Designing an antibody Fv against an Hpt domain-containing protein

The starting design is an antibody Fv whose heavy and light chains sit together against a helical surface of the target, an Hpt domain-containing protein from Opitutaceae. All structures and binding outcomes described here come from computation, and none has been measured.

Target sequence: MDTSPSNPPNLALAQLMDVVGPESTRDLVSTYLKEFDGLIRTMAGGDREAQHRATHALKSSSRHMGLLTLSGRLQALESRLLTPGGQITAQDLAAVTEEFNRASKPLRTFVHTGG

Starting design: VH: EVQLVESGGGLVQPDGSLRLSCAVSGYTDYIVDNSNWIRQTPGKGLEWVASVSDSGYTDYNPSVKGRITISRDGSKNTFYLQMNSLRAEDTAVYYCAKSYPRGALFGFDVWGQGTLVTVSS VL: DIQLTQSPSSLSASVGDRVTITCRASKSLSEIMKLFFNWYQQKPGRAPKLLIYAASKLQSGVPSRFSGSGSGTDFTLTISSLQPEDFATYYCQQRYRNLRTFGQGTKVEIK

The two are predicted to dock like this:
């Protein structure tokens, strides 16, 4: 069985692989992929402090995974939450989810092919 | 919530063998974890010994490679450190620890209380 | 292959003092490498406890008087107002490739 590591799908993951190796990188990517739904549910909830923490966490982890467009969208939502009266709408969450579904496909391939 | 308890420490002669166990209990929401052994001496402080990933990949400190093996059981409730060809410099308090990825992070998140291993002639 | 050198090796301080501990890496840490830089607190007879992860992020349950910062080779742990429960030994730690390396520790003692 070929045990060679898969090519990282972007520069951020290539850098991460250089620092911690392919197995730990796959574990971090897998964790990111598995935590997304829970973080989105928290962002949809009514607790503003929890919403801010979840938005910030997802923004940071998306950037580390190399999902820069998604991280940028989350930055805008985080800024809005810091504004009095600012709200995250269902349309905002749908847009984040759609971008995640698109951008995460290479990450899912990377996790599954490595093994 | 997660608790770790080491066992199997004690006095052993040089060139002897010893097997340490770490019992894992309690609840965590984390699906992925890494299991680790770290040792501590007054002279060298904290020293990482070995790790095994969620997928079974092992890493070892070069100072112990070839003499020490980390493993875990299939239930993930227990993991082990098999130590062979023991030397005086292996005398230490041995801690087991768990690492839980958070985004891009691996720290030693949860530690046991330690078990003393003494290698003396 | 990254070595971590802490300073001072020990210090004496009073409750309420601002305390700063430094950790110098033998190699400059990139922004990605900083994600794997951590601080631990250890009280006598106890196991270490994770305090700061990713150079600057507080572990759950850690008081806000603790902060971490740094870049390149130089990293600091700061306790803004020392409390009685903070008298302990503090360790920095880095993961690079397959190696996990600790600093030699800094003991914070009551004056």
């Amino acid at each position: 069985m070929d045990t060679s590591p898969s090519n990282p799908p972007n520069l951020a993951l290539a850098q991460l692989m250089d620092v911690v190796g392919p197995e730990s990188t796959r574990d971090l990517v897998s964790t990111y992929l598995k935590e997304f739904d829970g973080l989105i549910r928290t962002m949809a909830g009514g607790d503003r402090e929890a919403q801010h923490r979840a938005t910030h966490a997802l923004k940071s982890s998306s950037r580390h995974m190399g999902l820069l467009t998604l991280s940028g969208r989350l930055q805008a939502l985080e800024s809005r939450l810091l504004t009095p009266g600012g709200q995250i709408t269902a349309q905002d969450l749908a847009a984040v989810t759609e971008e995640f579904n698109r951008a995460s496909k290479p990450l899912r391939t990377f996790v599954h092919t490595g093994g | 919530e997660v608790q770790l308890v080491e066992s199997g420490g004690g006095l052993v002669q040089p060139d002897g063998s010893l097997r340490l166990s770490c019992a894992v209990s309690g609840y965590t929401d984390y699906i992925v974890d890494n299991s680790n052994w770290i040792r501590q001496t007054p002279g060298k402080g904290l020293e990482w010994v070995a790790s095994v990933s969620d997928s079974g990949y092992t890493d070892y400190n070069p100072s112990v490679k070839g003499r020490i093996t980390i493993s875990r059981d299939g239930s993930k409730n227990t993991f082990y450190l098999q130590m062979n060809s023991l030397r005086a410099e292996d005398t230490a308090v041995y801690y087991c620890a768990k690492s839980y990825p958070r985004g891009a992070l691996f720290g030693f998140d949860v530690w046991g209380q330690g078990t003393l291993v003494t290698v003396s002639s | 292959d990254i070595q971590l050198t802490q300073s001072p090796s020990s210090l004496s301080a009073s409750v309420g003092d601002r305390v700063t501990i430094t950790c110098r890496a033998s190699k400059s840490l990139s922004e990605i490498m900083k994600l794997f830089f951590n601080w631990y607190q250890q009280k006598p007879g106890r196991a270490p406890k994770l305090l700061i992860y990713a150079a600057s992020k507080l572990q759950s349950g850690v008081p806000s008087r603790f902060s971490g910062s740094g870049s390149g080779t130089d990293f600091t742990l700061t306790i803004s107002s020392l409390q009685p429960e903070d008298f302990a030994t503090y360790y920095c730690q880095q993961r690079y490739r397959n190696l996990r390396t600790f600093g030699q520790g800094t003991k914070v003692e009551i004056k």

Residues are numbered sequentially along each chain, without a standard antibody scheme. Binder residues are called heavy or light, and all others belong to the target.

In CDR-L1, light I32, M33 and F36 gather around the target's V19, reaching between them to Q15, L16, V20 and L28, while light L35 rests on H64. CDR-L3 meets D18, V19, V20 and S24. Heavy Y57 lies against E23, heavy F106 against S24 and L28, heavy P101 against T31, and heavy I31 against K34. Each design makes one replacement in the incumbent, the best design so far, and is compared with it.

What does heavy P101H do in CDR-H3, where the proline rests on the target's T31? Predicted binding is essentially unchanged, and the starting design remains the incumbent. The histidine keeps the T31 contact and also reaches L28. There seems to be room for a larger ring, though the extra contact brings no clear benefit.

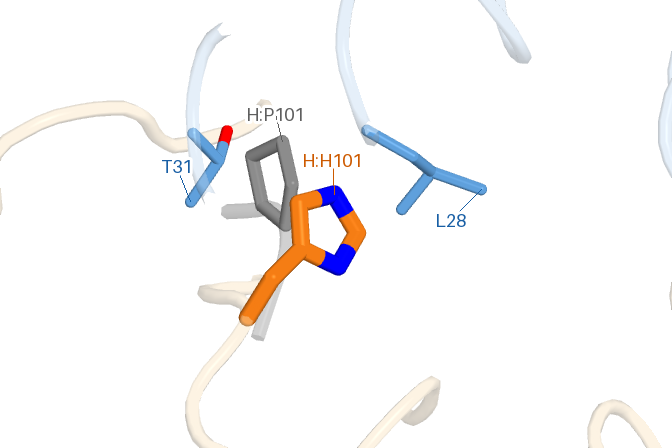
Heavy P101H beside L28 and T31, with the old side chain in gray, the new one in orange and target residues in blue. Throughout, dashed lines are the polar contacts of just the one model drawn; the text follows the consensus of the predictions, so the two can differ.

How does light M33Y fare, given that this CDR-L1 methionine lies against the target's V19? The design comes out behind in the prediction and is set aside. Its placement on the target is uncertain, so the tyrosine's contacts cannot be read. A flexible methionine may fit around the valine more easily than a rigid ring does.

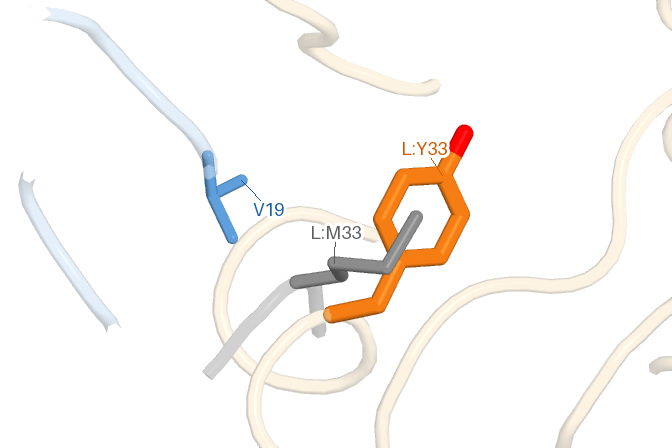
Light M33Y, shown with the target's V19.

Does heavy S53T matter, at a CDR-H2 serine that only grazes the target's D27? Predicted affinity stays about level, so the serine stays. The threonine finds no lasting partner, and heavy P101 loses its contact with T31. An added methyl group appears tolerable at this peripheral spot.

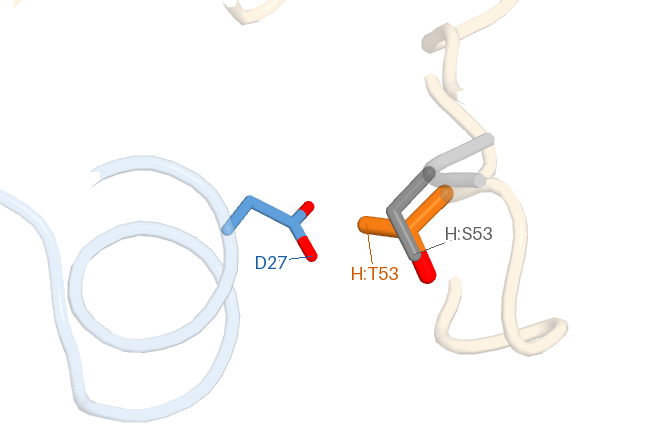
Heavy S53T near the target's D27.

What follows from light R97G in CDR-L3? The arginine lies against the target's D18, forms a salt bridge with it and hydrogen bonds to its backbone, while its own backbone hydrogen bonds to that of V19. Predicted affinity falls sharply, and the replacement is dropped. No reliable arrangement of the complex emerges. Glycine cannot form the salt bridge, and its flexibility may also loosen the backbone pairing.

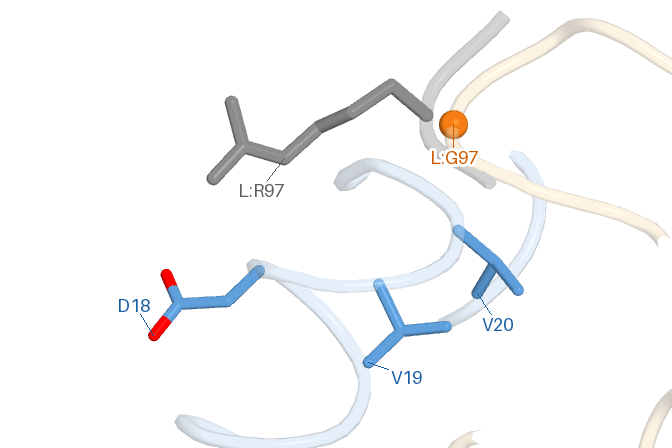
Light R97G with the target's D18, V19 and V20.

And light R97I, which puts a branched hydrocarbon in place of that same partner of D18 and V19? This is computed to be unfavorable, though less so than glycine, and the arginine is retained. The binding geometry is again uncertain. Isoleucine may restrain the loop better than glycine, but it offers no charge to the aspartate.

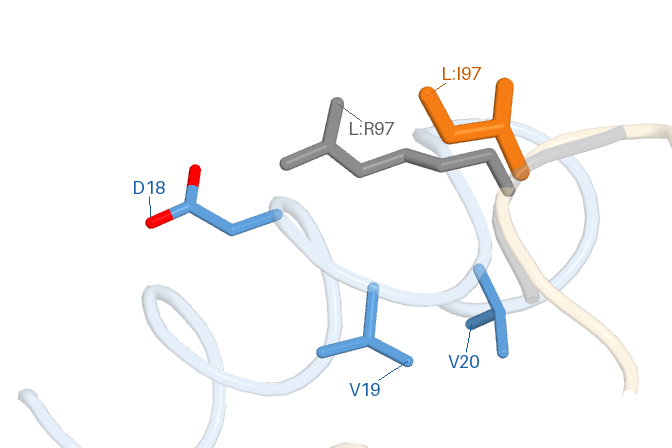
Light R97I alongside the target's D18, V19 and V20.

What happens with heavy S55T, at a CDR-H2 serine that has no consistent contact with the target? The design comes out far behind in the prediction and is discarded. It cannot be placed with confidence, and the contacts do not explain so large an effect. A branched side chain might disturb the shape of the loop, but that is a guess.

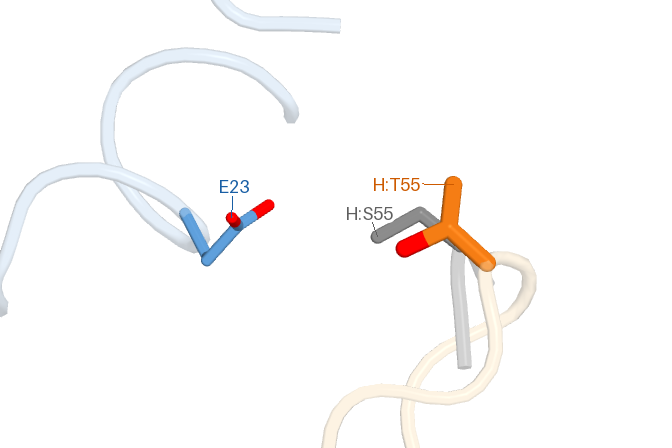
Heavy S55T near the target's E23, with the variant laid onto the earlier design's pose.

What about light R95S, where the CDR-L3 arginine lies along the target's V20 and hydrogen bonds to the V20 backbone and to S24? Predicted binding is greatly reduced, so the incumbent stands. The model settles on no dependable pose. Serine can form hydrogen bonds, but it is probably too short to reach these partners or cover the valine.

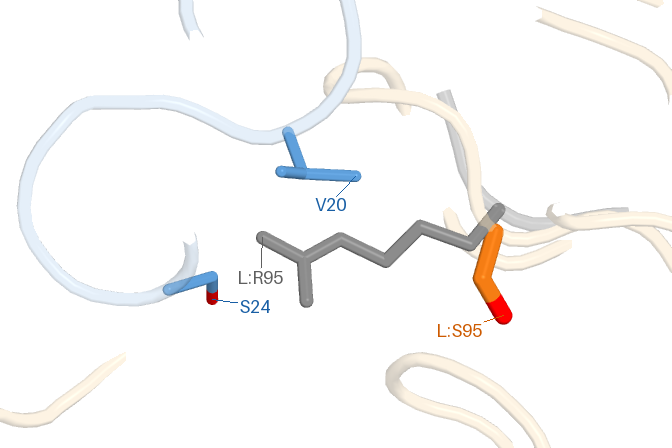
Light R95S with the target's V20 and S24, the variant overlaid on the earlier design's pose.

Between those arginines, a tyrosine leans on the target's V19, so what does light Y96K do? There is little change in predicted affinity, and the tyrosine is kept. The lysine only brushes V19, and heavy P101 slips off T31. The ring's contact seems dispensable, perhaps because CDR-L1 also covers this valine.

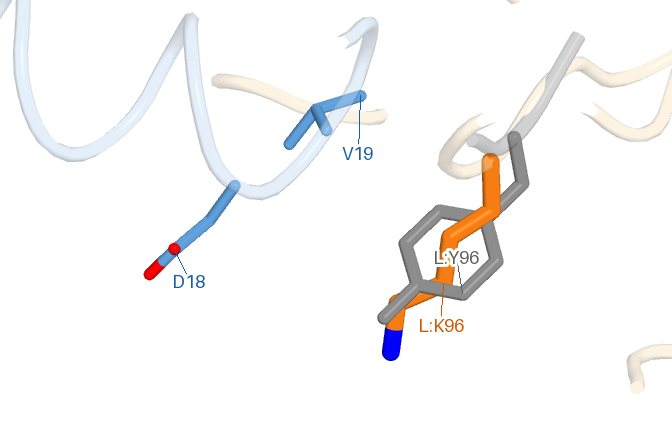
Light Y96K beside the target's D18 and V19.

How does light M33F compare, replacing the methionine on the target's V19 with a ring that has no hydroxyl? Predicted affinity falls, and methionine stays. As with tyrosine, the pose is unresolved. Since both aromatics do poorly, the bulk or stiffness of the ring is a likelier cause than the hydroxyl.

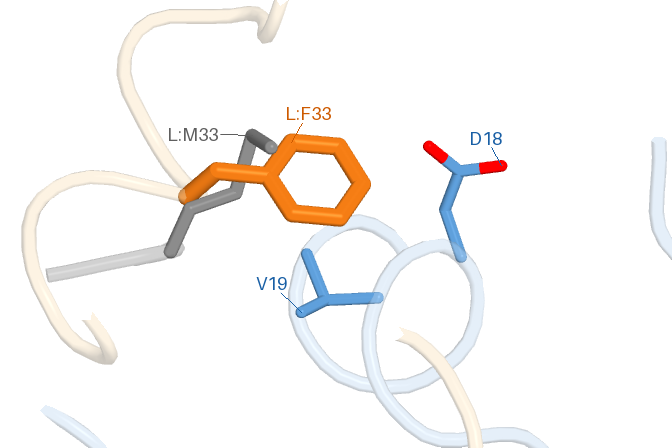
Light M33F with the target's D18 and V19.

What is the effect of heavy F106Y, at a CDR-H3 phenylalanine that sits against the target's S24 and L28? The two designs are about even in the prediction, and the incumbent is unchanged. Tyrosine keeps the L28 contact but gives up the one with S24. Either ring appears able to cover the leucine.

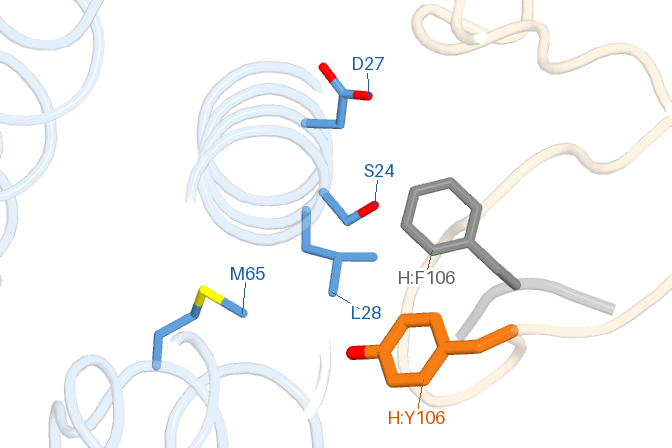
Heavy F106Y among the target's S24, D27, L28 and M65.

What comes of heavy V32G in CDR-H1, where the valine makes only glancing contact with the target's D27, T31 and K34? Predicted affinity rises substantially, and this design becomes the incumbent. The glycine just skims D27, while heavy P101 now presses against that residue. The valine may have held the heavy chain slightly off the helix, or glycine may allow a better loop shape. Either way, the benefit appears to be indirect.

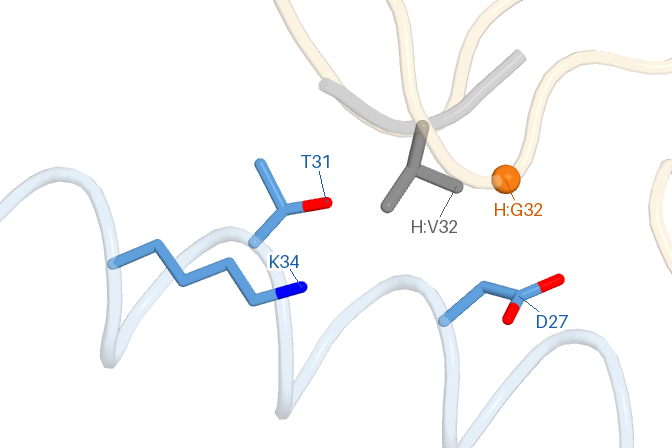
Heavy V32G facing the target's D27, T31 and K34.

In the new incumbent, a CDR-H3 arginine forms a salt bridge with the target's E35, so how does heavy R102F fare? It is computed to be unfavorable and is not carried forward. The binder shifts, with the phenylalanine against L28, S61, H64 and M65, heavy D29 against R53, and heavy I31 against E35 and L39. Along with the salt bridge go a hydrogen bond from heavy S55 to E23 and the contacts of heavy P101 with D27 and heavy F106 with S24. The new packing apparently does not make up for these losses.

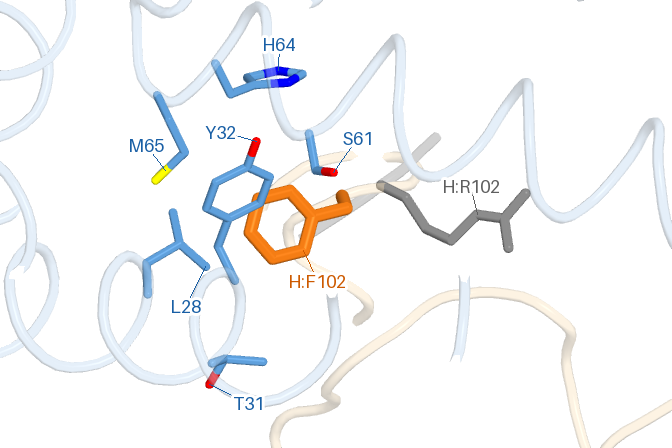
Heavy R102F with the target's L28, T31, Y32, S61, H64 and M65, the old binder laid onto the new pose.

What does heavy S53D do, now that this serine lightly touches the target's E23? Predicted binding is much reduced, and the replacement is rejected. No trustworthy pose is found. The likely reason is repulsion from the acidic E23 and D27 nearby, which would also explain why neutral threonine was tolerated in the starting design.

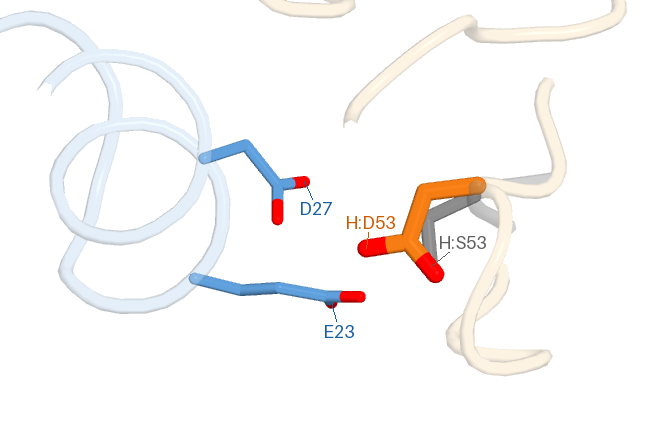
Heavy S53D near the target's E23 and D27, with the variant placed on the earlier design's pose.

What about heavy N34R, at a CDR-H1 asparagine with no regular partner on the target? This design comes out ahead in the prediction and takes over as the incumbent, with heavy V32G still in place. The arginine forms a salt bridge with D27 and a hydrogen bond to S24, so its length and positive charge probably account for the gain. There are apparent costs too: heavy S55 loses its hydrogen bond to E23, and heavy D54 now lies close to the similarly charged D27.

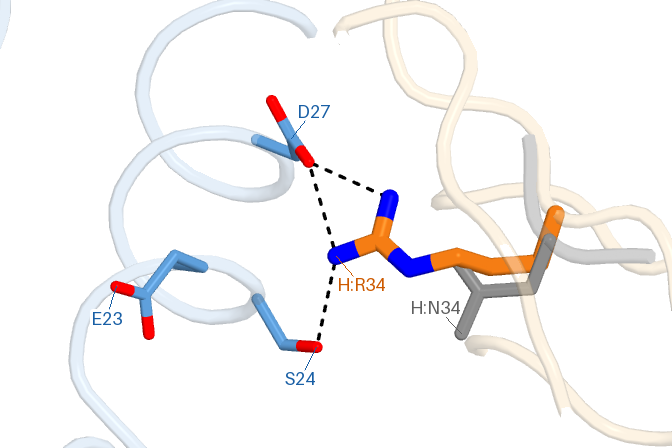
Heavy N34R with the target's E23, S24 and D27.

How does light R97L fare, with the arginine still forming its salt bridge to the target's D18 and its backbone hydrogen bond to V19? Predicted affinity falls, and the incumbent holds. Leucine preserves the backbone bond but loses the salt bridge. Together with the glycine and isoleucine results, this suggests that the charged side chain matters in its own right.

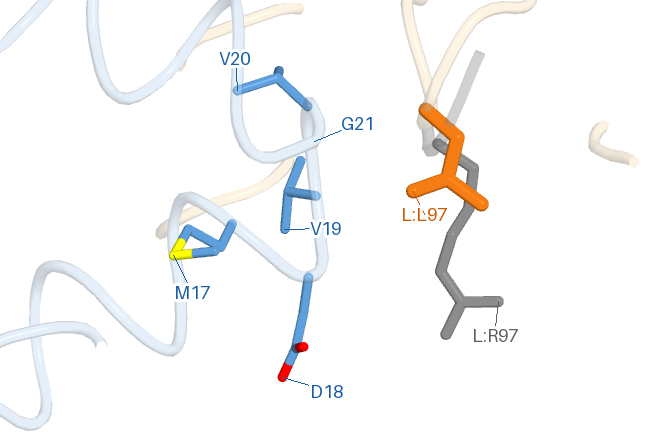
Light R97L beside the target's M17, D18, V19, V20 and G21.

The best design overall carries heavy V32G and heavy N34R, with the light chain unaltered. It comes out far ahead of the start in the prediction, and its interface is modelled with confidence.

Final design: VH: EVQLVESGGGLVQPDGSLRLSCAVSGYTDYIGDRSNWIRQTPGKGLEWVASVSDSGYTDYNPSVKGRITISRDGSKNTFYLQMNSLRAEDTAVYYCAKSYPRGALFGFDVWGQGTLVTVSS VL: DIQLTQSPSSLSASVGDRVTITCRASKSLSEIMKLFFNWYQQKPGRAPKLLIYAASKLQSGVPSRFSGSGSGTDFTLTISSLQPEDFATYYCQQRYRNLRTFGQGTKVEIK

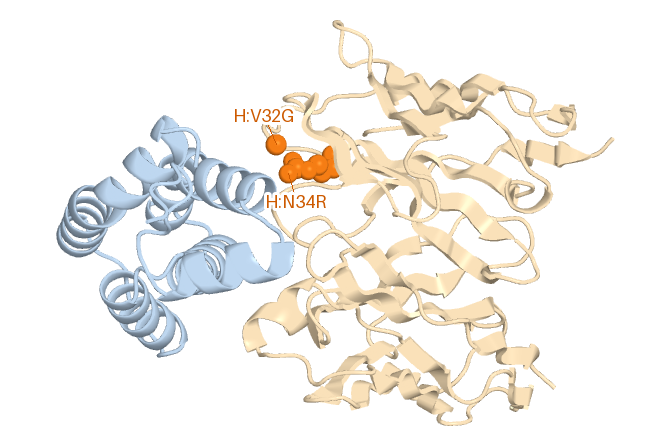
The whole final complex, with the target in pale blue, the binder in pale orange and side chains that differ from the start as orange spheres.

Against this target, the predictions favor arginines that reach its acidic residues: light R97 to D18, heavy R34 to D27 and heavy R102 to E35. They also favor the long reach of light R95 to the V20 backbone and S24. The nonpolar surface around L16, V19, V20 and L28 is covered by light I32, M33 and F36 and heavy P101, L105 and F106. Heavy Y30 meets T31 and E35, and heavy Y57 meets E23, though neither was varied.

Small size is favored at heavy 32, and flexible methionine at light 33. There is more latitude at heavy 101, heavy 106 and light 96, where the replacements tried leave predicted binding about the same. The predictions argue against aromatic rings at light 33, threonine at heavy 55, added negative charge at heavy 53 near E23 and D27, and trading the interface arginines for short or nonpolar side chains.